# Designing a minibinder against an NAD(P)-dependent oxidoreductase

The target was an NAD(P)-dependent oxidoreductase from Actinomycetes, possibly a single domain of it.

Target sequence: MTVIGLGPMGRAMAASLLRSGHPVTVWNRTPGRADDLVAGGATLAPTPTAAVAASELTILSLTDYQAMYDILGLGGATSRASSVLAGKVLVNLSSDTPDASRDAARWAAVHGASFVTGGVMVPAPAVGGPGAHVFYSGPRAVFDAHEPALRQIGEPRYLGADPGLAQLFYQAHLDVFLTALSSL

Starting binder: LAEAIRRLRDAYAEGLREVFRRNREKAERSDLGDPREAEALRHSLIMDVGPLFGEMAVVLHDILEAHS

The predicted pose of the binder on its target:
């Protein structure tokens, strides 16, 4: 599996995959964030293109969906990442809007990739541990084919085929949480 | 549906009260002037809240499926 984006959440997911015995390839714009993961057995890819090429499934844990487009170099006519994306599965666990997720699914399809949106329902320190859940939306067959691997970062739950559902559900759940917290 | 969401919110609040009670007790036994003990308490709180957040997301999903 490949993990792109090594903020606290991305590092936690990569570490959980390593502990589960998965081969893990990582890439991040800031190289120093991979050092502990490499010491733990991860492979640091030299480029984002090499990272995507290394595995069938790539997890993205970034600031937003625009960061995904910037990293994969797909804003224009030069489509280096387009040829590497063909036949790949992208699982974007970054936060953005439901509409950004729908746009990203259309973009991935243009480049021959499958796209799954997800929302991580625990903070980074709890990833891979008890009560860790991740909610997904996108093509059911793609989710089902990769569910065993996704289970290694948290209990997976499928929301439906609309790519926007994972972001919408996350927003709805966060609203319930904040309302409960404010009532204390 | 609205009643089910309200009951979820109330259960969430009850769970948070218990988490905060336990972590307040840990804090009372700790030297908060020691940076290592202060960090251990922050981590303890995060590790108690995180699973609650995750489990309540599952309950919310079950509620929504039951009313679809």
């Amino acid at each position: 599996m490949t993990v792109i984006g090594l903020g606290p959440m991305g590092r936690a997911m990569a570490a959980s995959l390593l502990r589960s015995g998965h081969p893990v390839t990582v890439w991040n714009r800031t190289p120093g964030r991979a050092d502990d993961l490499v010491a733990g057995g991860a492979t640091l890819a030299p480029t984002p293109t090499a990272a995507v090429a290394a595995s069938e499934l790539t997890i993205l844990s970034l600031t937003d969906y625009q960061a995904m487009y910037d990293i994969l170099g797909l804003g224009g006519a030069t489509s280096r990442a387009s040829s590497v994306l063909a036949g790949k599965v992208l699982v974007n666990l970054s936060s953005d809007t439901p509409d950004a997720s729908r746009d990203a699914a259309r973009w991935a399809a243009v480049h021959g990739a499958s796209f799954v949106t997800g929302g991580v329902m625990v903070p980074a320190p709890a990833v891979g541990g008890p009560g860790a859940h991740v909610f997904y939306s996108g093509p059911r067959a793609v989710f089902d084919a990769h569910e065993p691997a996704l289970r290694q970062i948290g209990e997976p739950r499928y929301l439906g085929a609309d790519p926007g559902l994972a972001q919408l559900f996350y927003q709805a759940h966060l609203d319930v949480f904040l309302t409960a917290l404010s009532s204390l | 549906l609205a009643e089910a969401i309200r009951r979820l919110r109330d259960a969430y609040a009850e769970g948070l009260r218990e988490v905060f009670r336990r972590n307040r007790e840990k804090a009372e036994r700790s030297d908060l002037g020691d940076p290592r003990e202060a960090e251990a308490l922050r981590h303890s709180l995060i590790m108690d809240v995180g699973p609650l957040f995750g489990e309540m997301a599952v309950v919310l999903h079950d509620i929504l499926e039951a009313h679809s």

All structures and changes in binding were predicted by computation, not measured in the lab.

## 1. G50->L and M56->K

The parent, meaning the best design so far, was initially the starting binder. Its G50 grazed target M121, V122 and P123, and its M56 grazed target H173. The mutant was strongly disfavored by the calculation and discarded. It could not be placed reliably on the target, leaving the cause unclear.

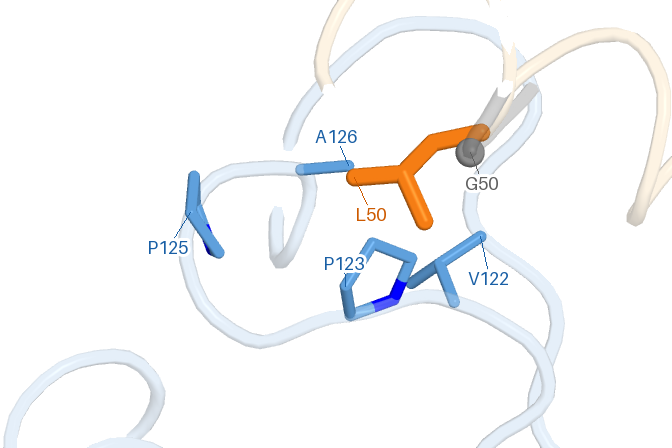
G50->L overlaid on the parent's pose near target V122, P123, P125 and A126, with the old residue gray, the new one orange and target residues blue. Dashes in these pictures mark polar contacts in a single prediction; only those that persist from model to model count as bonds in the text.

## 2. G50->L, L60->F and H61->Q

Binder G50 bordered the target's P123 loop, and L60 lay against target F169 and H173. H61 touched target F135, L159 and F169 and hydrogen-bonded to R157. The modelled interface deteriorated, so the parent stayed.

L50 reached target P123, F60 added target A172, and Q61 kept histidine's partners while bonding to the backbone of target Y158. However, binder I46 and M47 lost their contacts with target P123, P125 and A126, which may have outweighed those gains.

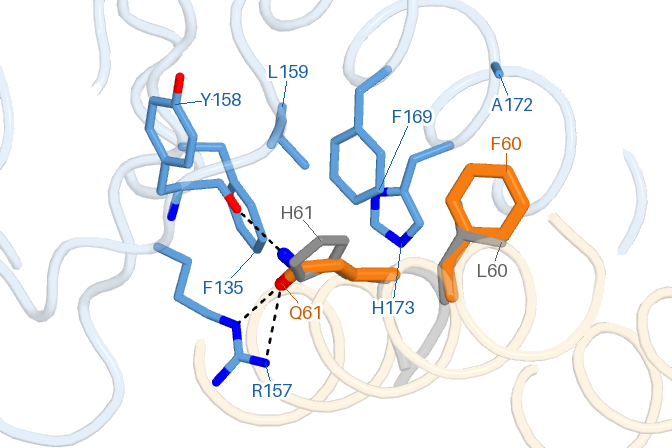
H61->Q and L60->F with target F135, R157, Y158, L159, F169, A172 and H173.

## 3. A13->M and F20->Q

In the binder's first helix, A13 brushed target A180, S183 and L184, while F20 rested on target L181 and L184. The pair was expected to reduce affinity and was dropped. M13 made firmer contact with all three neighbors, but Q20 only skimmed L184. Removing an aromatic ring from two leucines probably cost more than methionine supplied.

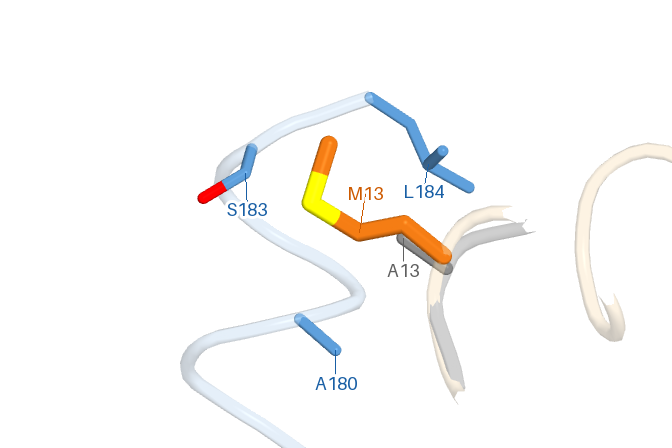
A13->M beside target A180, S183 and L184.

## 4. L8->E and V58->A

Binder L8 contacted target V176, and V58 contacted target H133 and R157. The calculation strongly favored the parent over this mutant. No dependable pose emerged, but a charge facing valine or lost bulk at position 58 could have been responsible.

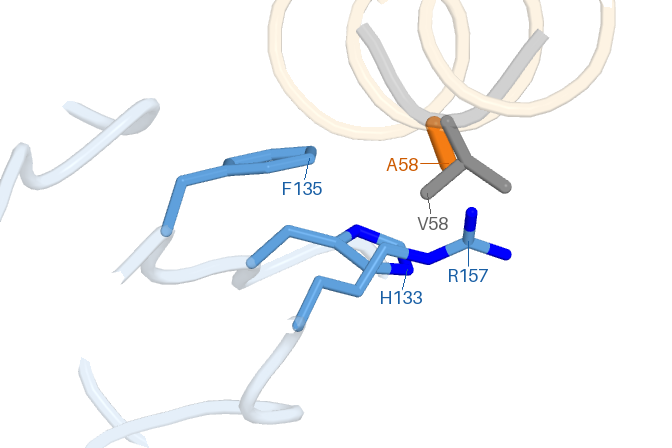
V58->A with target H133, F135 and R157.

## 5. L8->R and R9->Q

These adjacent binder residues met one target helix, L8 at V176 and R9 at T179 and A180. The substitutions were expected to hurt greatly, and neither was kept. The binding mode became uncertain. Both charges had now fared badly at position 8, consistent with its nonpolar neighbor, although neither was tested alone.

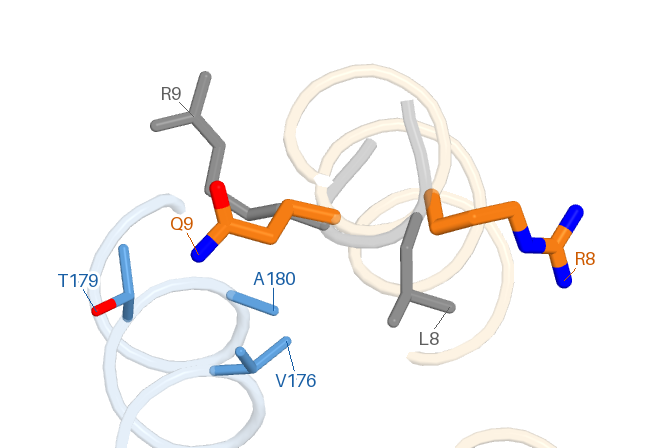
L8->R and R9->Q opposite target V176, T179 and A180.

## 6. I46->V and E55->Y

Binder I46 leaned on target P123, while E55 only just reached target G131 and H133. Predicted binding was essentially unchanged, and the parent was retained. V46 still met P123 and Y55 found no lasting partner, suggesting that this edge of the interface tolerated some variation.

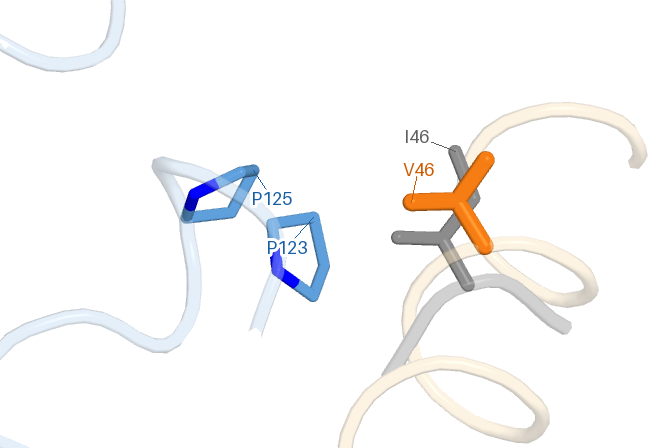
I46->V next to target P123 and P125.

## 7. L16->Y, F20->Y and A57->P

Binder L16 and F20 together covered target F177, A180, L181 and L184. A57 nestled among target M121, F135, F169 and H173, with a backbone hydrogen bond to H173. The modelled interface deteriorated sharply, and the mutant was set aside.

There was no trustworthy pose to inspect. Proline lacks the amide hydrogen that a helix uses and may have distorted the second helix, while the tyrosines may have brought hydroxyls into a greasy patch.

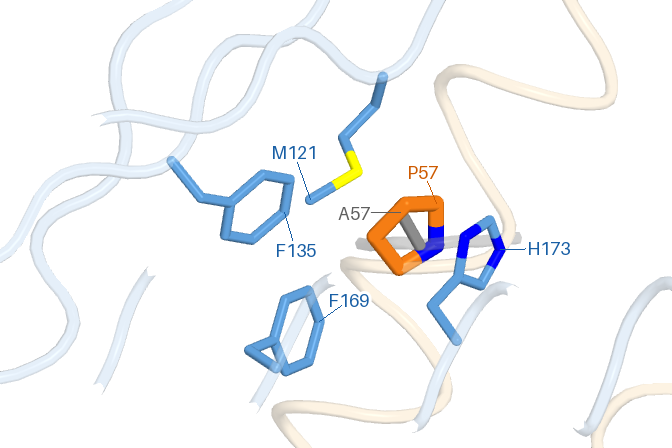
A57->P superimposed on the parent's pose, with target M121, F135, F169 and H173.

## 8. P51->H and F53->H

Binder P51 lightly touched target P130 and G131, whereas F53 pressed against target M121, H173, L174 and F177. The mutant was disfavored by the calculation and not pursued.

H51 remained peripheral. H53 added a hydrogen bond to H173 but gave up M121 and L174, and binder Y12 and A57 lost their own bonds to H173. The smaller, more polar ring seemed a poor substitute for phenylalanine.

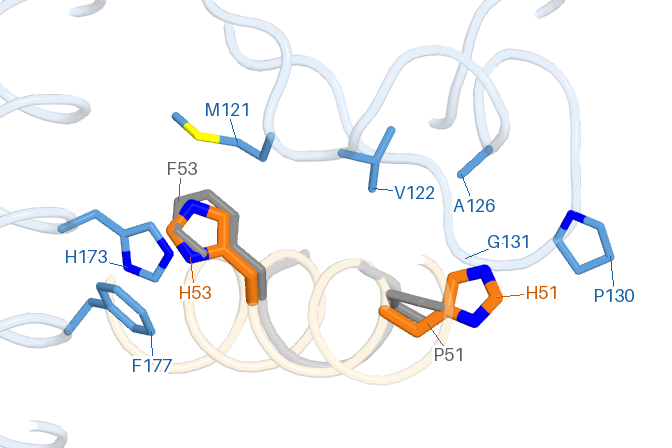
F53->H and P51->H with target M121, A126, P130, G131, H173 and F177.

## 9. V58->L and H61->Y

Binder V58 sat against target H133 and R157, and H61 hydrogen-bonded to that same arginine. The changes were expected to hurt, so the parent stood.

L58 kept valine's partners. Y61 preserved the nonpolar contacts but bonded to the backbone of target Y158 instead of R157, and binder D62 lost its salt bridge to R157. Weaker polar pairing with the arginine was a likely cause.

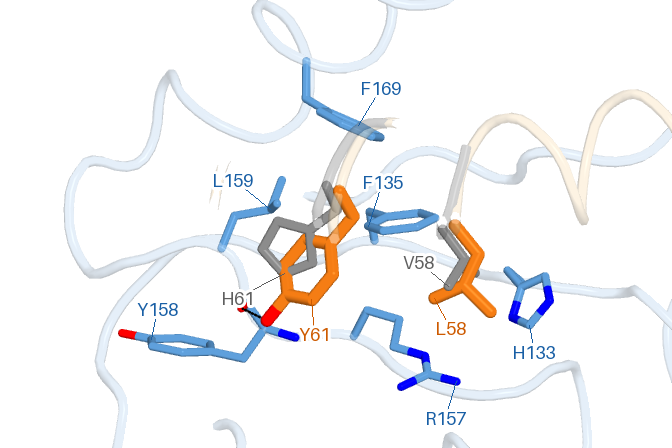
H61->Y and V58->L among target H133, F135, R157, Y158, L159 and F169.

## 10. F20->Q and L64->V

Binder F20 covered target L181 and L184, and L64 touched target F169. A large loss of affinity was predicted, and both substitutions were rejected. The complex could not be modelled with confidence. Glutamine again appeared ill-suited to the leucine patch, and the shorter valine may have compounded the loss.

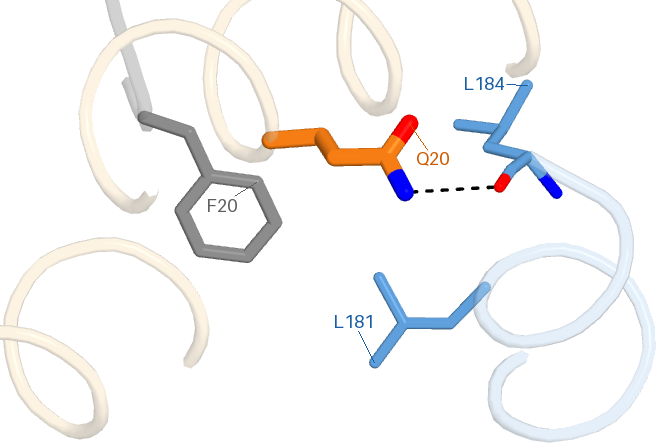
F20->Q facing target L181 and L184.

## 11. F53->N and G54->E

Binder F53 occupied the patch around target H173 and F177, while G54 skirted target M121, V122, G131 and H133. The calculation heavily disfavored the mutant, leaving the parent in place. No convincing pose was found. Asparagine, like histidine, probably offered too little nonpolar surface at position 53, and glutamate may have crowded the space beside it.

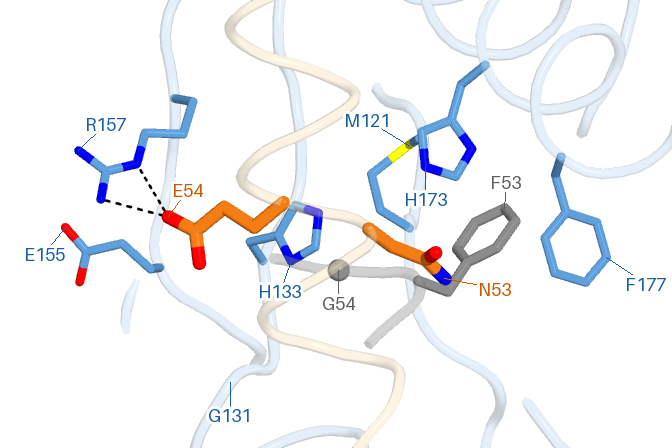
F53->N and G54->E with target M121, G131, H133, R157, H173 and F177.

## 12. Y12->M, G15->A and L60->F

Binder Y12 hydrogen-bonded to target H173 and also touched V176, F177 and A180. G15 had no stable target contact, and L60 met target F169 and H173. The modelled interface improved, and this mutant became the parent.

M12 gave up H173 but kept the three nonpolar partners. F60 added target A172 and V176, although binder L8 lost V176. The larger ring may have filled the surface better, and A15 may have steadied the helix, but their contributions could not be separated.

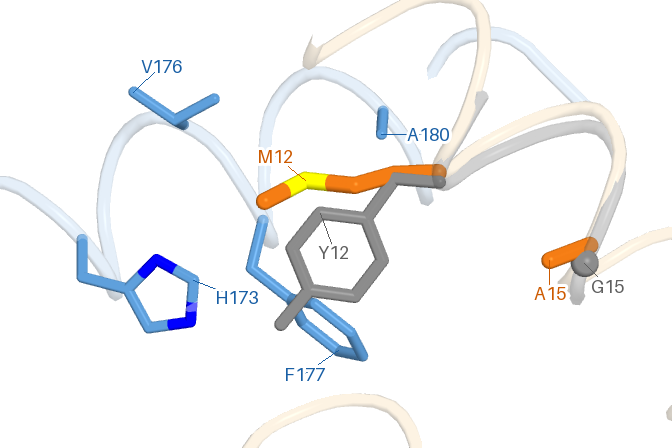
Y12->M and G15->A with target H173, V176, F177 and A180.

## 13. G50->L and H61->Q

In the new parent, G50 still bordered target P123 and H61 still bonded to target R157. The pair was expected to reduce affinity substantially and was not adopted.

L50 and Q61 made the same contacts as in mutant 2. Meanwhile, binder I46 lost target P123, M47 lost target A126, and G54 lost a backbone hydrogen bond with target M121. Together, the substitutions may have shifted how the second helix sat.

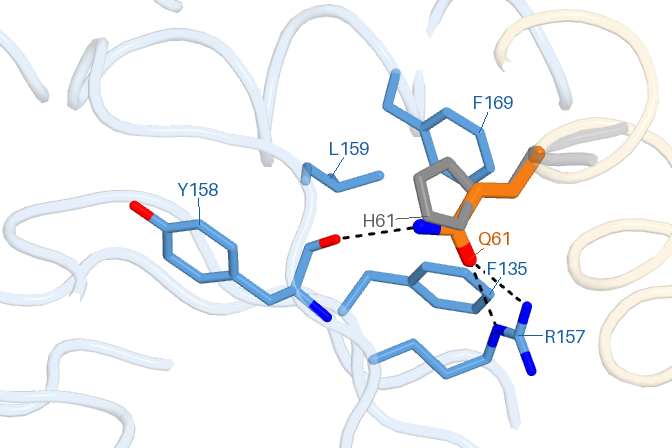
H61->Q amid target F135, R157, Y158, L159 and F169.

## 14. P51->R and E65->Q

Binder P51 made glancing contacts with target V122, A126, P130 and G131, as E65 did with target R157. The calculation favored the mutant, and both substitutions were carried forward.

Neither new side chain engaged the target much, so their contacts did not explain the gain. Binder L52 did settle against target F177, perhaps because removing proline relaxed the helix.

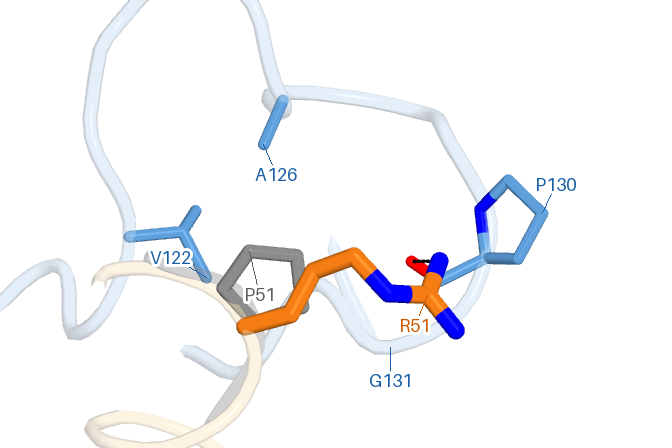
P51->R near target V122, A126, P130 and G131.

## 15. M12->R and V58->E

Binder M12 lay on target V176, F177 and A180, and V58 on target H133 and R157. These changes were expected to hurt severely and were abandoned. Without a reliable pose, one plausible explanation was the cost of burying arginine in a nonpolar patch. Any attraction between E58 and target R157 evidently did not compensate.

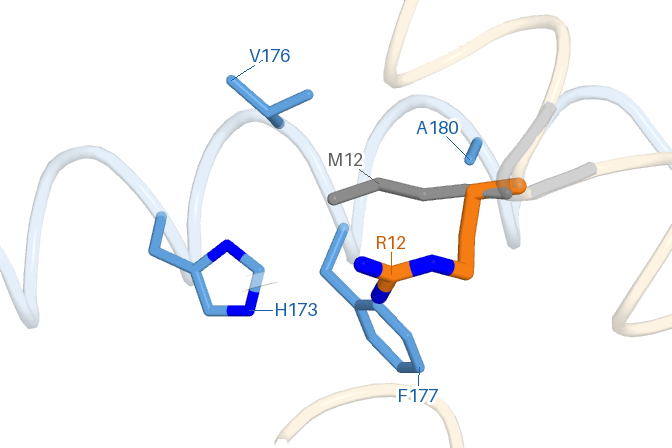
M12->R laid over the parent's pose beside target H173, V176, F177 and A180.

## 16. D10->E and G50->L

Binder D10 had no persistent target partner, and G50 grazed target M121, V122 and P123. The mutant was expected to enhance affinity and replaced the parent.

E10 stayed out of the interface. L50 and binder M47 both gained contact with target P123, although M47 lost target A126 and binder F53 lost target M121. Better coverage of the proline may have helped, as may glutamate's greater helix propensity. The earlier setbacks with G50->L could therefore have reflected its companions, M56->K or H61->Q, or the proline then at position 51.

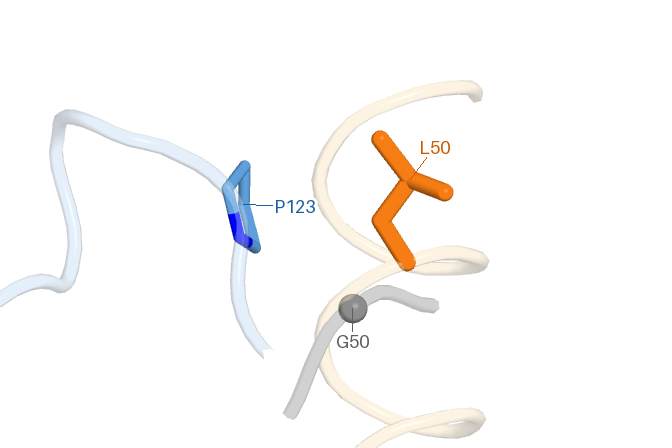
G50->L beside target P123.

## 17. F20->M and F53->W

Binder F20 spanned target L181 and L184, while F53 now touched target Y170, H173, L174 and F177. The modelled interface deteriorated markedly, and the parent was kept. M20 lost L181, and W53 gained target M121 but lost L174. Since both replacements were hydrophobic, shape probably mattered at one or both sites.

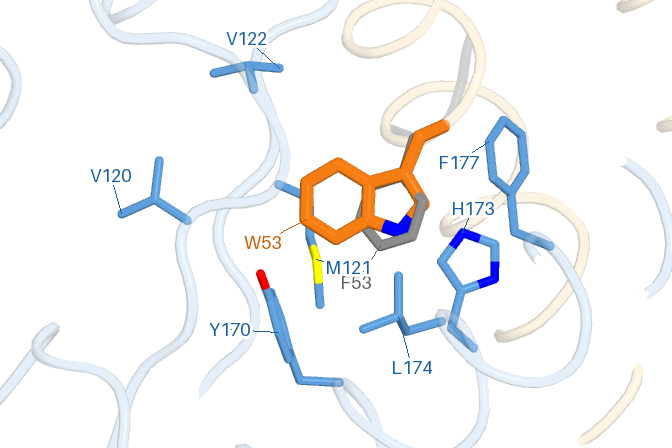
F53->W with target M121, Y170, H173, L174 and F177.

## 18. F60->L and H61->K

Binder F60 rested on target F169, A172 and H173. H61 contacted target F135, L159 and F169 and hydrogen-bonded to R157. The calculation strongly disfavored this mutant, which was discarded. Its placement was unresolved, but leucine may have surrendered packing, and lysine may have been repelled by target R157.

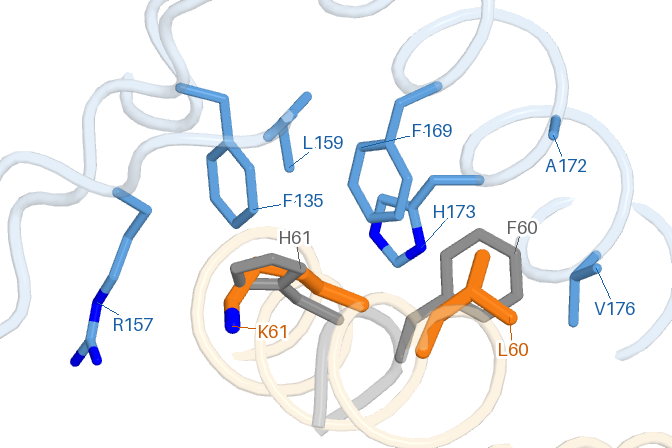
H61->K and F60->L with target F135, R157, L159, F169, A172 and H173.

## What the predictions favored

The best design was mutant 16, with a confidently modelled interface and far better predicted binding than the start. It carried D10->E, Y12->M, G15->A, G50->L, P51->R, L60->F and E65->Q.

Final binder: LAEAIRRLREAMAEALREVFRRNREKAERSDLGDPREAEALRHSLIMDVLRLFGEMAVVFHDILQAHS

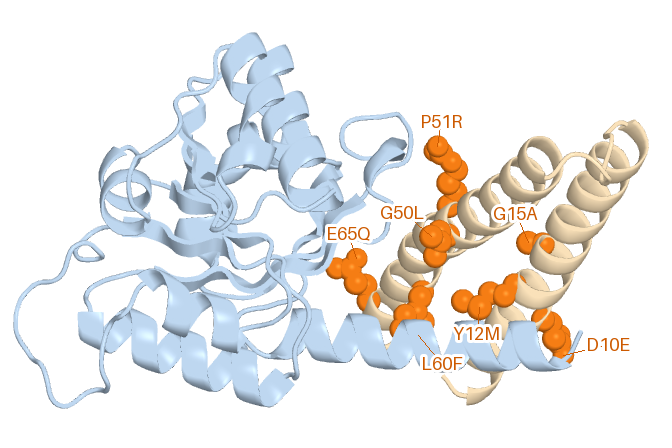
The final complex, with the target pale blue, the binder pale orange and side chains that differ from the start as orange spheres.

The predictions favored a largely nonpolar face along the target stretch from F169 to L184. The binder's first helix supplied M12, L16 and F20, and its second supplied F53, a small A57, F60 and L64. Phenylalanine was the preferred choice at positions 20, 53 and 60. Target R157 appeared best served by a hydrogen bond from binder H61 and a salt bridge from D62. Binder M47 and L50 covered target P123, although the value of leucine seemed to depend on context.

The calculations argued against charges at binder positions 8 and 12, polar or differently shaped side chains at 20 and 53, proline at 57, and the replacements tried for V58 and H61. Because every mutant combined substitutions, these preferences at individual positions remained inferences.